Editing a nanobody against ribosomal RNA small subunit methyltransferase A

The target is bacterial ribosomal RNA small subunit methyltransferase A.

Target sequence: MKAKKSYGQHFLVNESLARSIADAAIELSDKYPVLEIGPGKGVLTKYFYEKGMRFKSVESDLDMIEYLQSTFPDIDMHLIFKDILKLDLNDVFDEEFVLFGNFPYNISSQILFKMLDYKNKIPIMIGMFQKEVAERIIAFPGNKDYGILSVLVQAYYTGKIIFRVKPGSFNPPPRVDSAVIKLERKDKLTLDCNESLFKTIVKSTFNKRRKMIRNTLKSLIDDDEVLKDDFFTKRPEQLSLDDFVDLTNKIEPFISFK

Starting nanobody, numbered sequentially along the chain: DVQLVESGGGLVQPGGSLRLSCAASGFTENILDMGWFRQAPGKEREFIGAIIWHFGVTYYAISERGRFTISRDNSKNTLYLQMNSLRPEDTAVYYCAAYTFLDLLDPLGGDFNYWGQGTLVTVSS

This is the structural model for those sequences.
């Protein structure tokens, strides 16, 4: 079975690492069922299957579905043949679940945004990403990797890298290192600000990353007297999550439309 | 890759209205934002507004002062620009643009990198 570039397939071939990654989800299996994205040849899936866990695996590649059906008796009850980006995750489990997988790298950011859409159902995500994406997810203010993805994910989740993975652990090997991250949902699922405006401000300020936020926010507000405060001389990469919340509340009265 | 096609431009009298459309095709799941820009003769391309496609959140350049409204039809992968109270200075080529999840990874902050061919709007009496 050969990997397909259109699906972003990199098959994990390091069995010791595969067991360690699967164990991270298995330790939660008494509490939560698992939704696996992109089972591929079932390298991680087999540990769930052998354990008799409550799990589903979503796969868009028919060749992979057929491979899994031929390899694991009764696996059909666990398989969802669909594009993860089009799947309504409310239809998968009636309860909270762990989101898990070796994510197709070409859609890994979209999977993160899908997690955010379903944060009320996803207390934990354990996923493999390209190293650069993983570093952006967990980056702190002032770090070169800190950006839109950092702020939007960290609004609702805390995270850490739990494994670092070299290209040689995959077939075909990706061009860059990979990392497995564990994201844990915060207790509070809301922000103390207008959340739509928050997303707008984060996106708008990071579009001009090297510019003072005063300059990027001028185009969004009716009265720029509020922007004269020294705070607005900062660049977006200097602002913490709390700073973005405060910024959102501070400029909300002056926004032209919402 | 994503492909964008604008339509709906034309000649309109001052004070009139037009609705522009931008149909997206190809790998449309890669779209994070879609936006509208315009370029008047002899001027630099200027931002009008955008929608964060995933969240449905719109934002606008202040210069539009509420005369323009961005909307979408998600089922048709189509972005709209409703332009009201048009003035001769609104005469420009109007471009649809997309910012993708790949652009999100650009270490310099990324910019809109997928563009339509443009549609001409002429406002004159």
């Amino acid at each position: 079975m050969k990997a397909k570039k259109s699906y972003g397939q990199h098959f994990l071939v390091n069995e010791s690492l595969a067991r360690s990654i699967a164990d991270a989800a298995i330790e939660l299996s008494d509490k939560y069922p698992v939704l696996e994205i992109g089972p591929g040849k079932g390298v991680l899936t087999k540990y769930f299957y052998e354990k008799g866990m409550r799990f589903k695996s979503v796969e868009s590649d028919l060749d992979m579905i057929e491979y899994l059906q031929s390899t694991f008796p009764d696996i059909d009850m666990h398989l969802i043949f669909k594009d993860i980006l089009k799947l309504d995750l409310n239809d998968v489990f009636d309860e909270e679940f762990v989101l898990f997988g070796n994510f197709p790298y070409n859609i890994s950011s979209q999977i993160l945004f899908k997690m955010l859409d379903y944060k009320n159902k996803i207390p934990i995500m354990i996923g493999m990403f390209q190293k650069e994406v993983a570093e952006r997810i967990i980056a702190f203010p002032g770090n070169k990797d800190y950006g839109i993805l950092s702020v939007l994910v960290q609004a609702y989740y805390t995270g850490k890298i739990i494994f670092r993975v070299k290209p040689g652990s995959f077939n075909p090997p990706p061009r860059v290192d990979s990392a497995v991250i564990k994201l844990e949902r915060k207790d509070k699922l809301t922000l103390d600000c207008n959340e739509s405006l928050f997303k707008t401000i984060v996106k708008s300020t990071f579009n001009k990353r090297r510019k003072m936020i005063r300059n990027t926010l001028k185009s969004l507000i009716d009265d720029d007297e509020v922007l004269k405060d020294d705070f607005f001389t900062k660049r977006p990469e200097q602002l913490s999550l709390d700073d973005f919340v405060d910024l959102t509340n501070k400029i909300e009265p002056f926004i032209s439309f919402k | 890759d994503v492909q964008l096609v604008e339509s709906g431009g034309g000649l309109v009298q001052p004070g009139g209205s037009l609705r522009l459309s931008c149909a997206a095709s190809g790998f449309t799941e890669n779209i994070l934002d879609m936006g509208w820009f315009r370029q008047a003769p002899g001027k630099e391309r200027e931002f009008i507004g955008a929608i964060i496609w995933h969240f449905g959140v719109t934002y606008y350049a202040i210069s539009e002062r509420g005369r323009f409204t961005i909307s979408r039809d998600n089922s048709k992968n189509t972005l709209y620009l409703q332009m009201n109270s048009l003035r001769p200075e609104d005469t420009a080529v109007y471009y649809c643009a997309a910012y993708t999840f790949l652009d999100l990874l650009d270490p310099l902050g990324g910019d809109f990198n997928y563009w339509g061919q443009g549609t001409l709007v002429t406002v004159s009496s």

Nothing here is measured in a lab: structures and outcomes alike are computed predictions.

1. Does His54Pro with Leu104Met compromise recognition of the target? Result: Yes, predicted recognition is badly compromised, and the start remains the running best. In the start, His54 of CDR2 rests on target Phe113 and Asp117 and hydrogen-bonds to both, while Leu104 of CDR3 lies against target Ile148 and Leu149. The variant cannot be placed reliably. Proline lacks histidine's hydrogen-bonding groups and constrains the backbone, but either edit could be responsible.

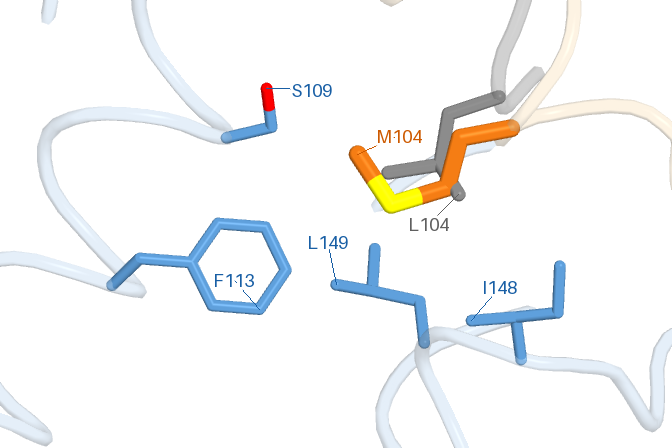
Leu104Met beside target Phe113, Ile148 and Leu149, with the old side chain gray, the new one orange and target residues blue. In every panel, a dashed line is a polar contact in that particular model; the discussion ignores those that don't recur across predictions.

2. True or false: combining His54Tyr, Val57Tyr and Leu108Gln strengthens binding to the target. Result: False; predicted binding gets much weaker. Before the edits, binder Val57 sits against target Ser196, and binder Leu108 only grazes target Arg209 and Arg210. No dependable complex emerges afterward. Two bulky tyrosines may crowd CDR2, though this design cannot separate the three edits.

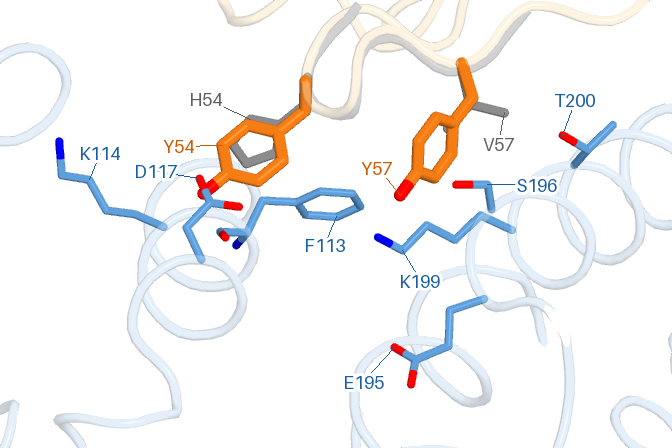
Val57Tyr and His54Tyr overlaid on the earlier pose, near target Phe113, Asp117 and Ser196.

3. Is the Leu102Trp variant worse at binding than the running best? Result: Yes, it is predicted to be worse. Leu102 in CDR3 has no consistent contact with the target, and the tryptophan variant's placement is uncertain, so contacts do not explain the loss.

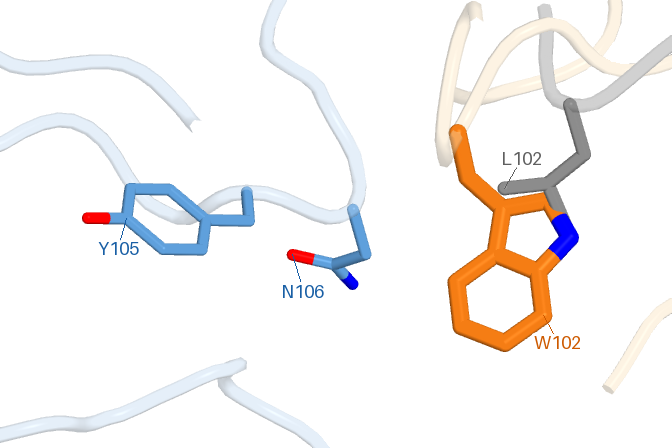
Leu102Trp with target Tyr105 and Asn106.

4. Is the Asn30Ser variant an improvement over the running best? Result: No, its predicted binding is on par, and the edit is not kept. Asn30 in CDR1 only brushes target Gln110, whereas serine hydrogen-bonds to it and to the backbone of target Asn106. Meanwhile, binder Glu29 loses both its packing against target Leu85 and an unfavorable approach to target Asp83. These changes may cancel out.

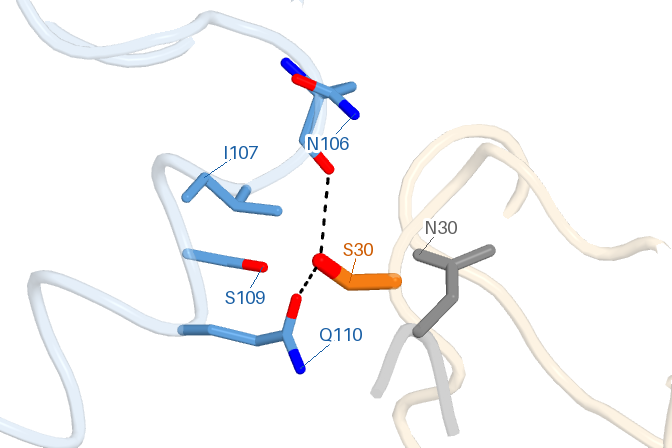
Asn30Ser with target Asn106 and Gln110.

5. Does Val57Tyr give the target a stronger partner than the running best? Result: No, a far weaker one is predicted. Valine's contact with target Ser196 gives way to a complex too uncertain to interpret. A large aromatic ring probably does not fit here, and this edit alone could account for the loss in design 2.

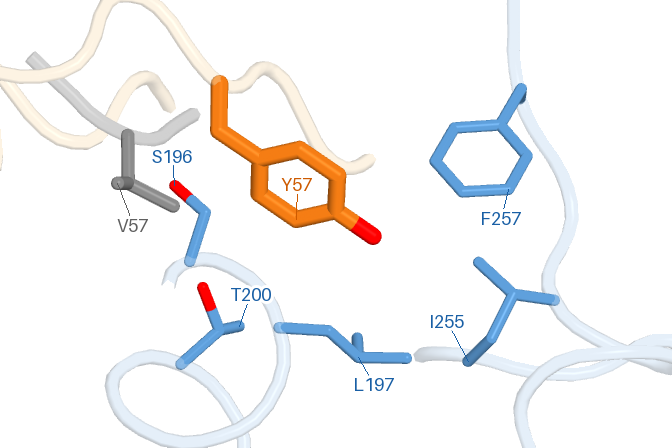
Val57Tyr with target Ser196, Leu197 and Thr200.

6. Do His54Ile, Phe55Arg and Phe101Gln together compromise recognition of the target? Result: Yes, predicted recognition is compromised. All three original residues press against target Phe113, and binder Phe55 also meets target Lys199. The new contacts are unresolved. Removing three rings from around one phenylalanine plausibly costs packing, and arginine may bring positive charge too near the lysine.

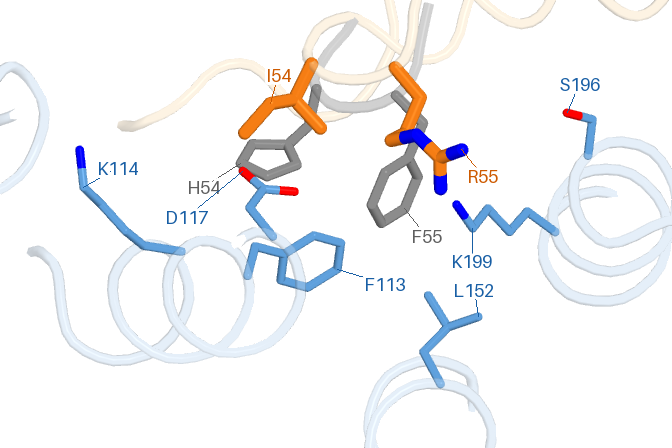
Phe55Arg and His54Ile overlaid on the earlier pose, near target Phe113, Asp117 and Lys199.

7. True or false: combining His54Ile, Thr58Gln and Leu104Lys strengthens binding to the target. Result: False; modelled binding gets much weaker. Binder Thr58 has little contact to lose, but isoleucine cannot reproduce histidine's hydrogen bond to target Asp117, and lysine puts a charge where leucine meets the target's nonpolar Ile148 and Leu149. Without a trustworthy pose, both explanations remain guesses.

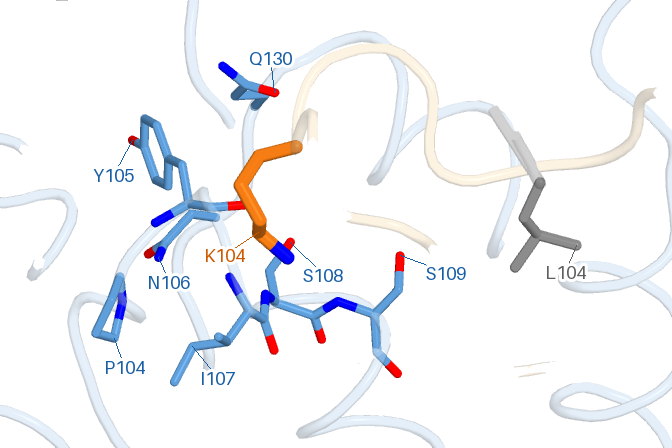
Leu104Lys overlaid on the earlier pose, near target Tyr105, Ser108 and Ser109.

8. Is the variant with Val57Leu, Leu104Val and Asp106Glu worse at binding than the running best? Result: Yes, far worse in the prediction, so the start still stands. Each edit preserves chemical character while changing reach or branching, yet the variant finds no convincing placement. Valine may fall short of target Ile148 and Leu149, or leucine may sit poorly against target Ser196. The binder's original Asp106 only skims target Arg136.

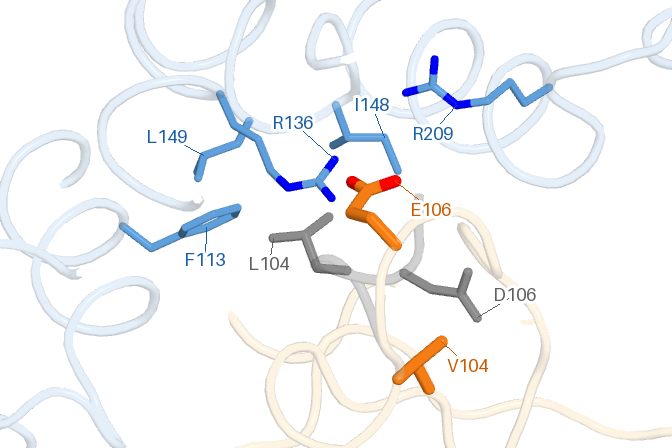
Leu104Val and Asp106Glu overlaid on the earlier pose, near target Arg136, Ile148 and Leu149.

9. Is the Leu32Phe variant an improvement over the running best? Result: Yes, a large predicted improvement, and it becomes the running best. Leucine at this CDR1 position touches target Phe113. Phenylalanine keeps that contact and also reaches target Lys203, while binder Phe101 gains a backbone hydrogen bond to target Ser109. The broader ring likely fills the space better, since it can pack against both an aromatic neighbor and the hydrocarbon stem of a lysine.

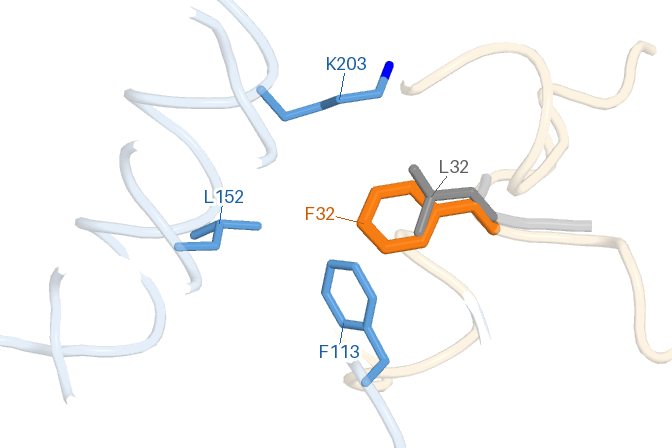
Leu32Phe with target Phe113, Leu152 and Lys203.

10. Does Val57Ile with Pro107Arg give the target a stronger partner than the running best? Result: Yes, a stronger partner is predicted, and both edits carry forward. Isoleucine keeps valine's branching and its contact with target Ser196 while extending to target Lys199. Arginine gives up proline's backbone hydrogen bond to target Arg209 and finds no lasting partner.

Elsewhere, binder Leu105 gains packing against target Tyr105, and binder Gly110 and Asp111 form backbone hydrogen bonds with target Phe206 and Asn207. These gains appear to outweigh contacts lost by binder Asn30 and Tyr59, though neither edit can be credited alone.

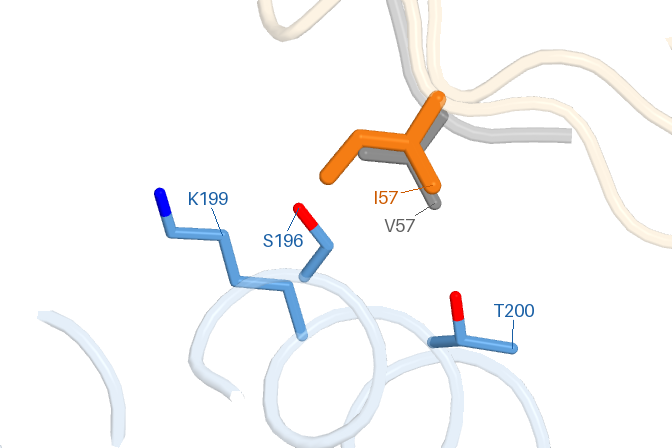
Val57Ile with target Ser196, Lys199 and Thr200.

11. Does His54Asp with Leu108Arg compromise recognition of the target? Result: Yes, computed recognition suffers severely. In the running best, His54 hydrogen-bonds to target Asp117, and Leu108 now nestles against target Arg136, Asp145 and Arg209. The variant has no reliable pose, but charge repulsion is plausible at both sites: aspartate beside aspartate, and arginine near two arginines.

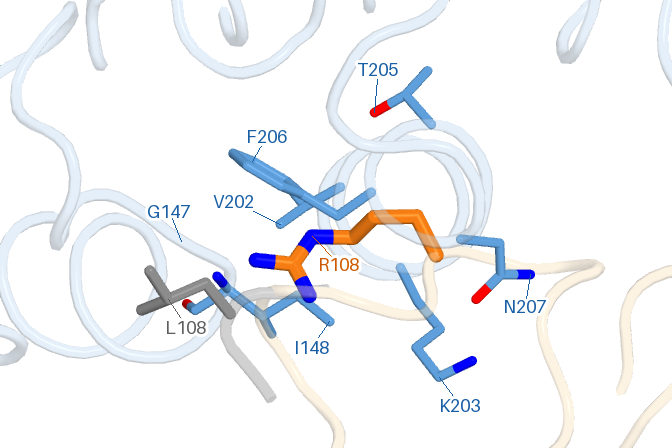
Leu108Arg overlaid on the earlier pose, near target Ile148, Phe206 and Asn207.

12. True or false: Leu108Ile with Gly110Arg strengthens binding to the target. Result: False; predicted binding gets weaker. Isoleucine loses leucine's packing against target Arg136, Asp145 and Arg209. Arginine loses glycine's backbone hydrogen bond with target Phe206, leaving only glancing contact. Glycine may allow a loop shape that larger residues resist, but either loss could matter.

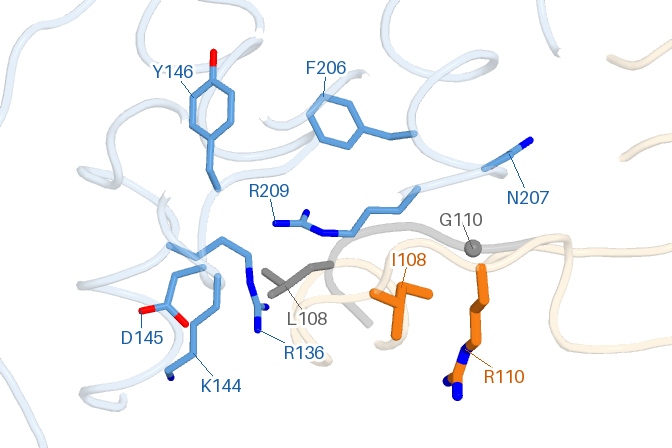
Leu108Ile and Gly110Arg with target Arg136, Asp145, Phe206 and Arg209.

13. Is the Asp106Glu variant worse at binding than the running best? Result: No, they are predicted to be comparable, and the running best is unchanged. The longer acid trades a hydrogen bond to target Tyr105 for faint contact with it and target Arg136. Binder Asp111 also loses its backbone bond with target Asn207 and its salt bridge with target Lys208, suggesting that these polar contacts add little.

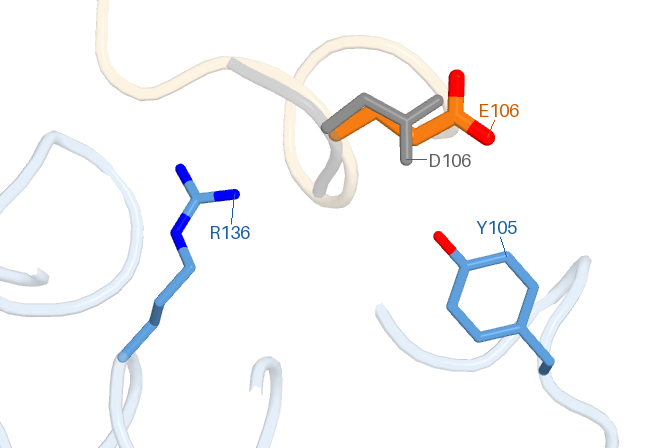
Asp106Glu with target Tyr105 and Arg136.

14. Is the variant with Asp106Glu, Leu108Pro and Phe112Tyr an improvement over the running best? Result: Yes, predicted binding improves, and all three edits are kept. Proline retains contact with target Arg209 and trades leucine's other packing for a backbone hydrogen bond with target Ile148. Glutamate here preserves the bond to target Tyr105, while tyrosine, like the phenylalanine before it, hardly meets the target. Binder Asn30 and Tyr59 gain contacts with target Gln110 and Ser204, respectively. Proline may steady CDR3 in a useful shape, although its effect is not isolated.

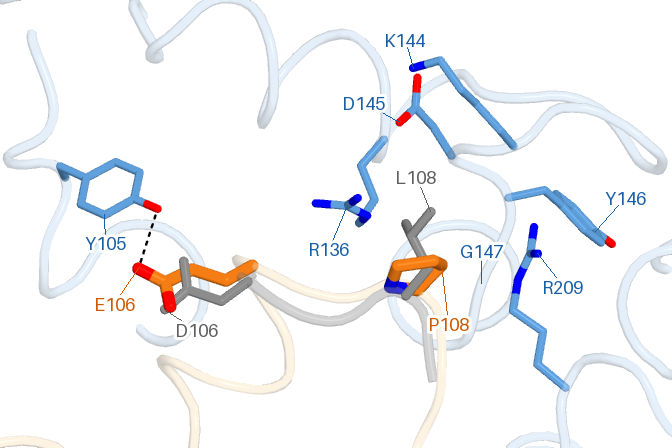
Leu108Pro and Asp106Glu with target Tyr105, Arg136 and Arg209.

Design 14 is the overall best and is predicted to bind far better than the start. It carries Leu32Phe, Val57Ile, Asp106Glu, Pro107Arg, Leu108Pro and Phe112Tyr.

Final sequence: DVQLVESGGGLVQPGGSLRLSCAASGFTENIFDMGWFRQAPGKEREFIGAIIWHFGITYYAISERGRFTISRDNSKNTLYLQMNSLRPEDTAVYYCAAYTFLDLLERPGGDYNYWGQGTLVTVSS

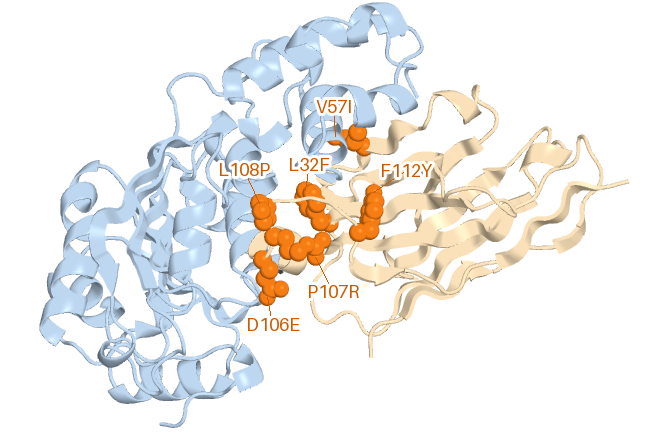
The whole final complex, with the target pale blue, the binder pale orange and side chains that differ from the start as orange spheres.

For this target, the predictions favor a binder that surrounds target Phe113 with rings and nonpolar side chains, here binder Phe32, His54, Phe55, Phe101 and Leu104. Phenylalanine at 32 has the clearest support, since it helps on its own. Polar contacts flank this core: binder His54 hydrogen-bonds to target Asp117, and binder Asp33, never varied, forms a salt bridge with target Lys203.

They also favor a compact, branched residue at binder position 57, valine or isoleucine, and a CDR3 whose Pro108 and Gly110 meet the target backbone to backbone. Tyrosine at 57 and tryptophan at 102 are each disfavored alone. Every design that replaces binder His54 or Leu104 also fares worse, though always alongside other edits, so the cautious choice is to keep both and to avoid placing like charges together across the interface.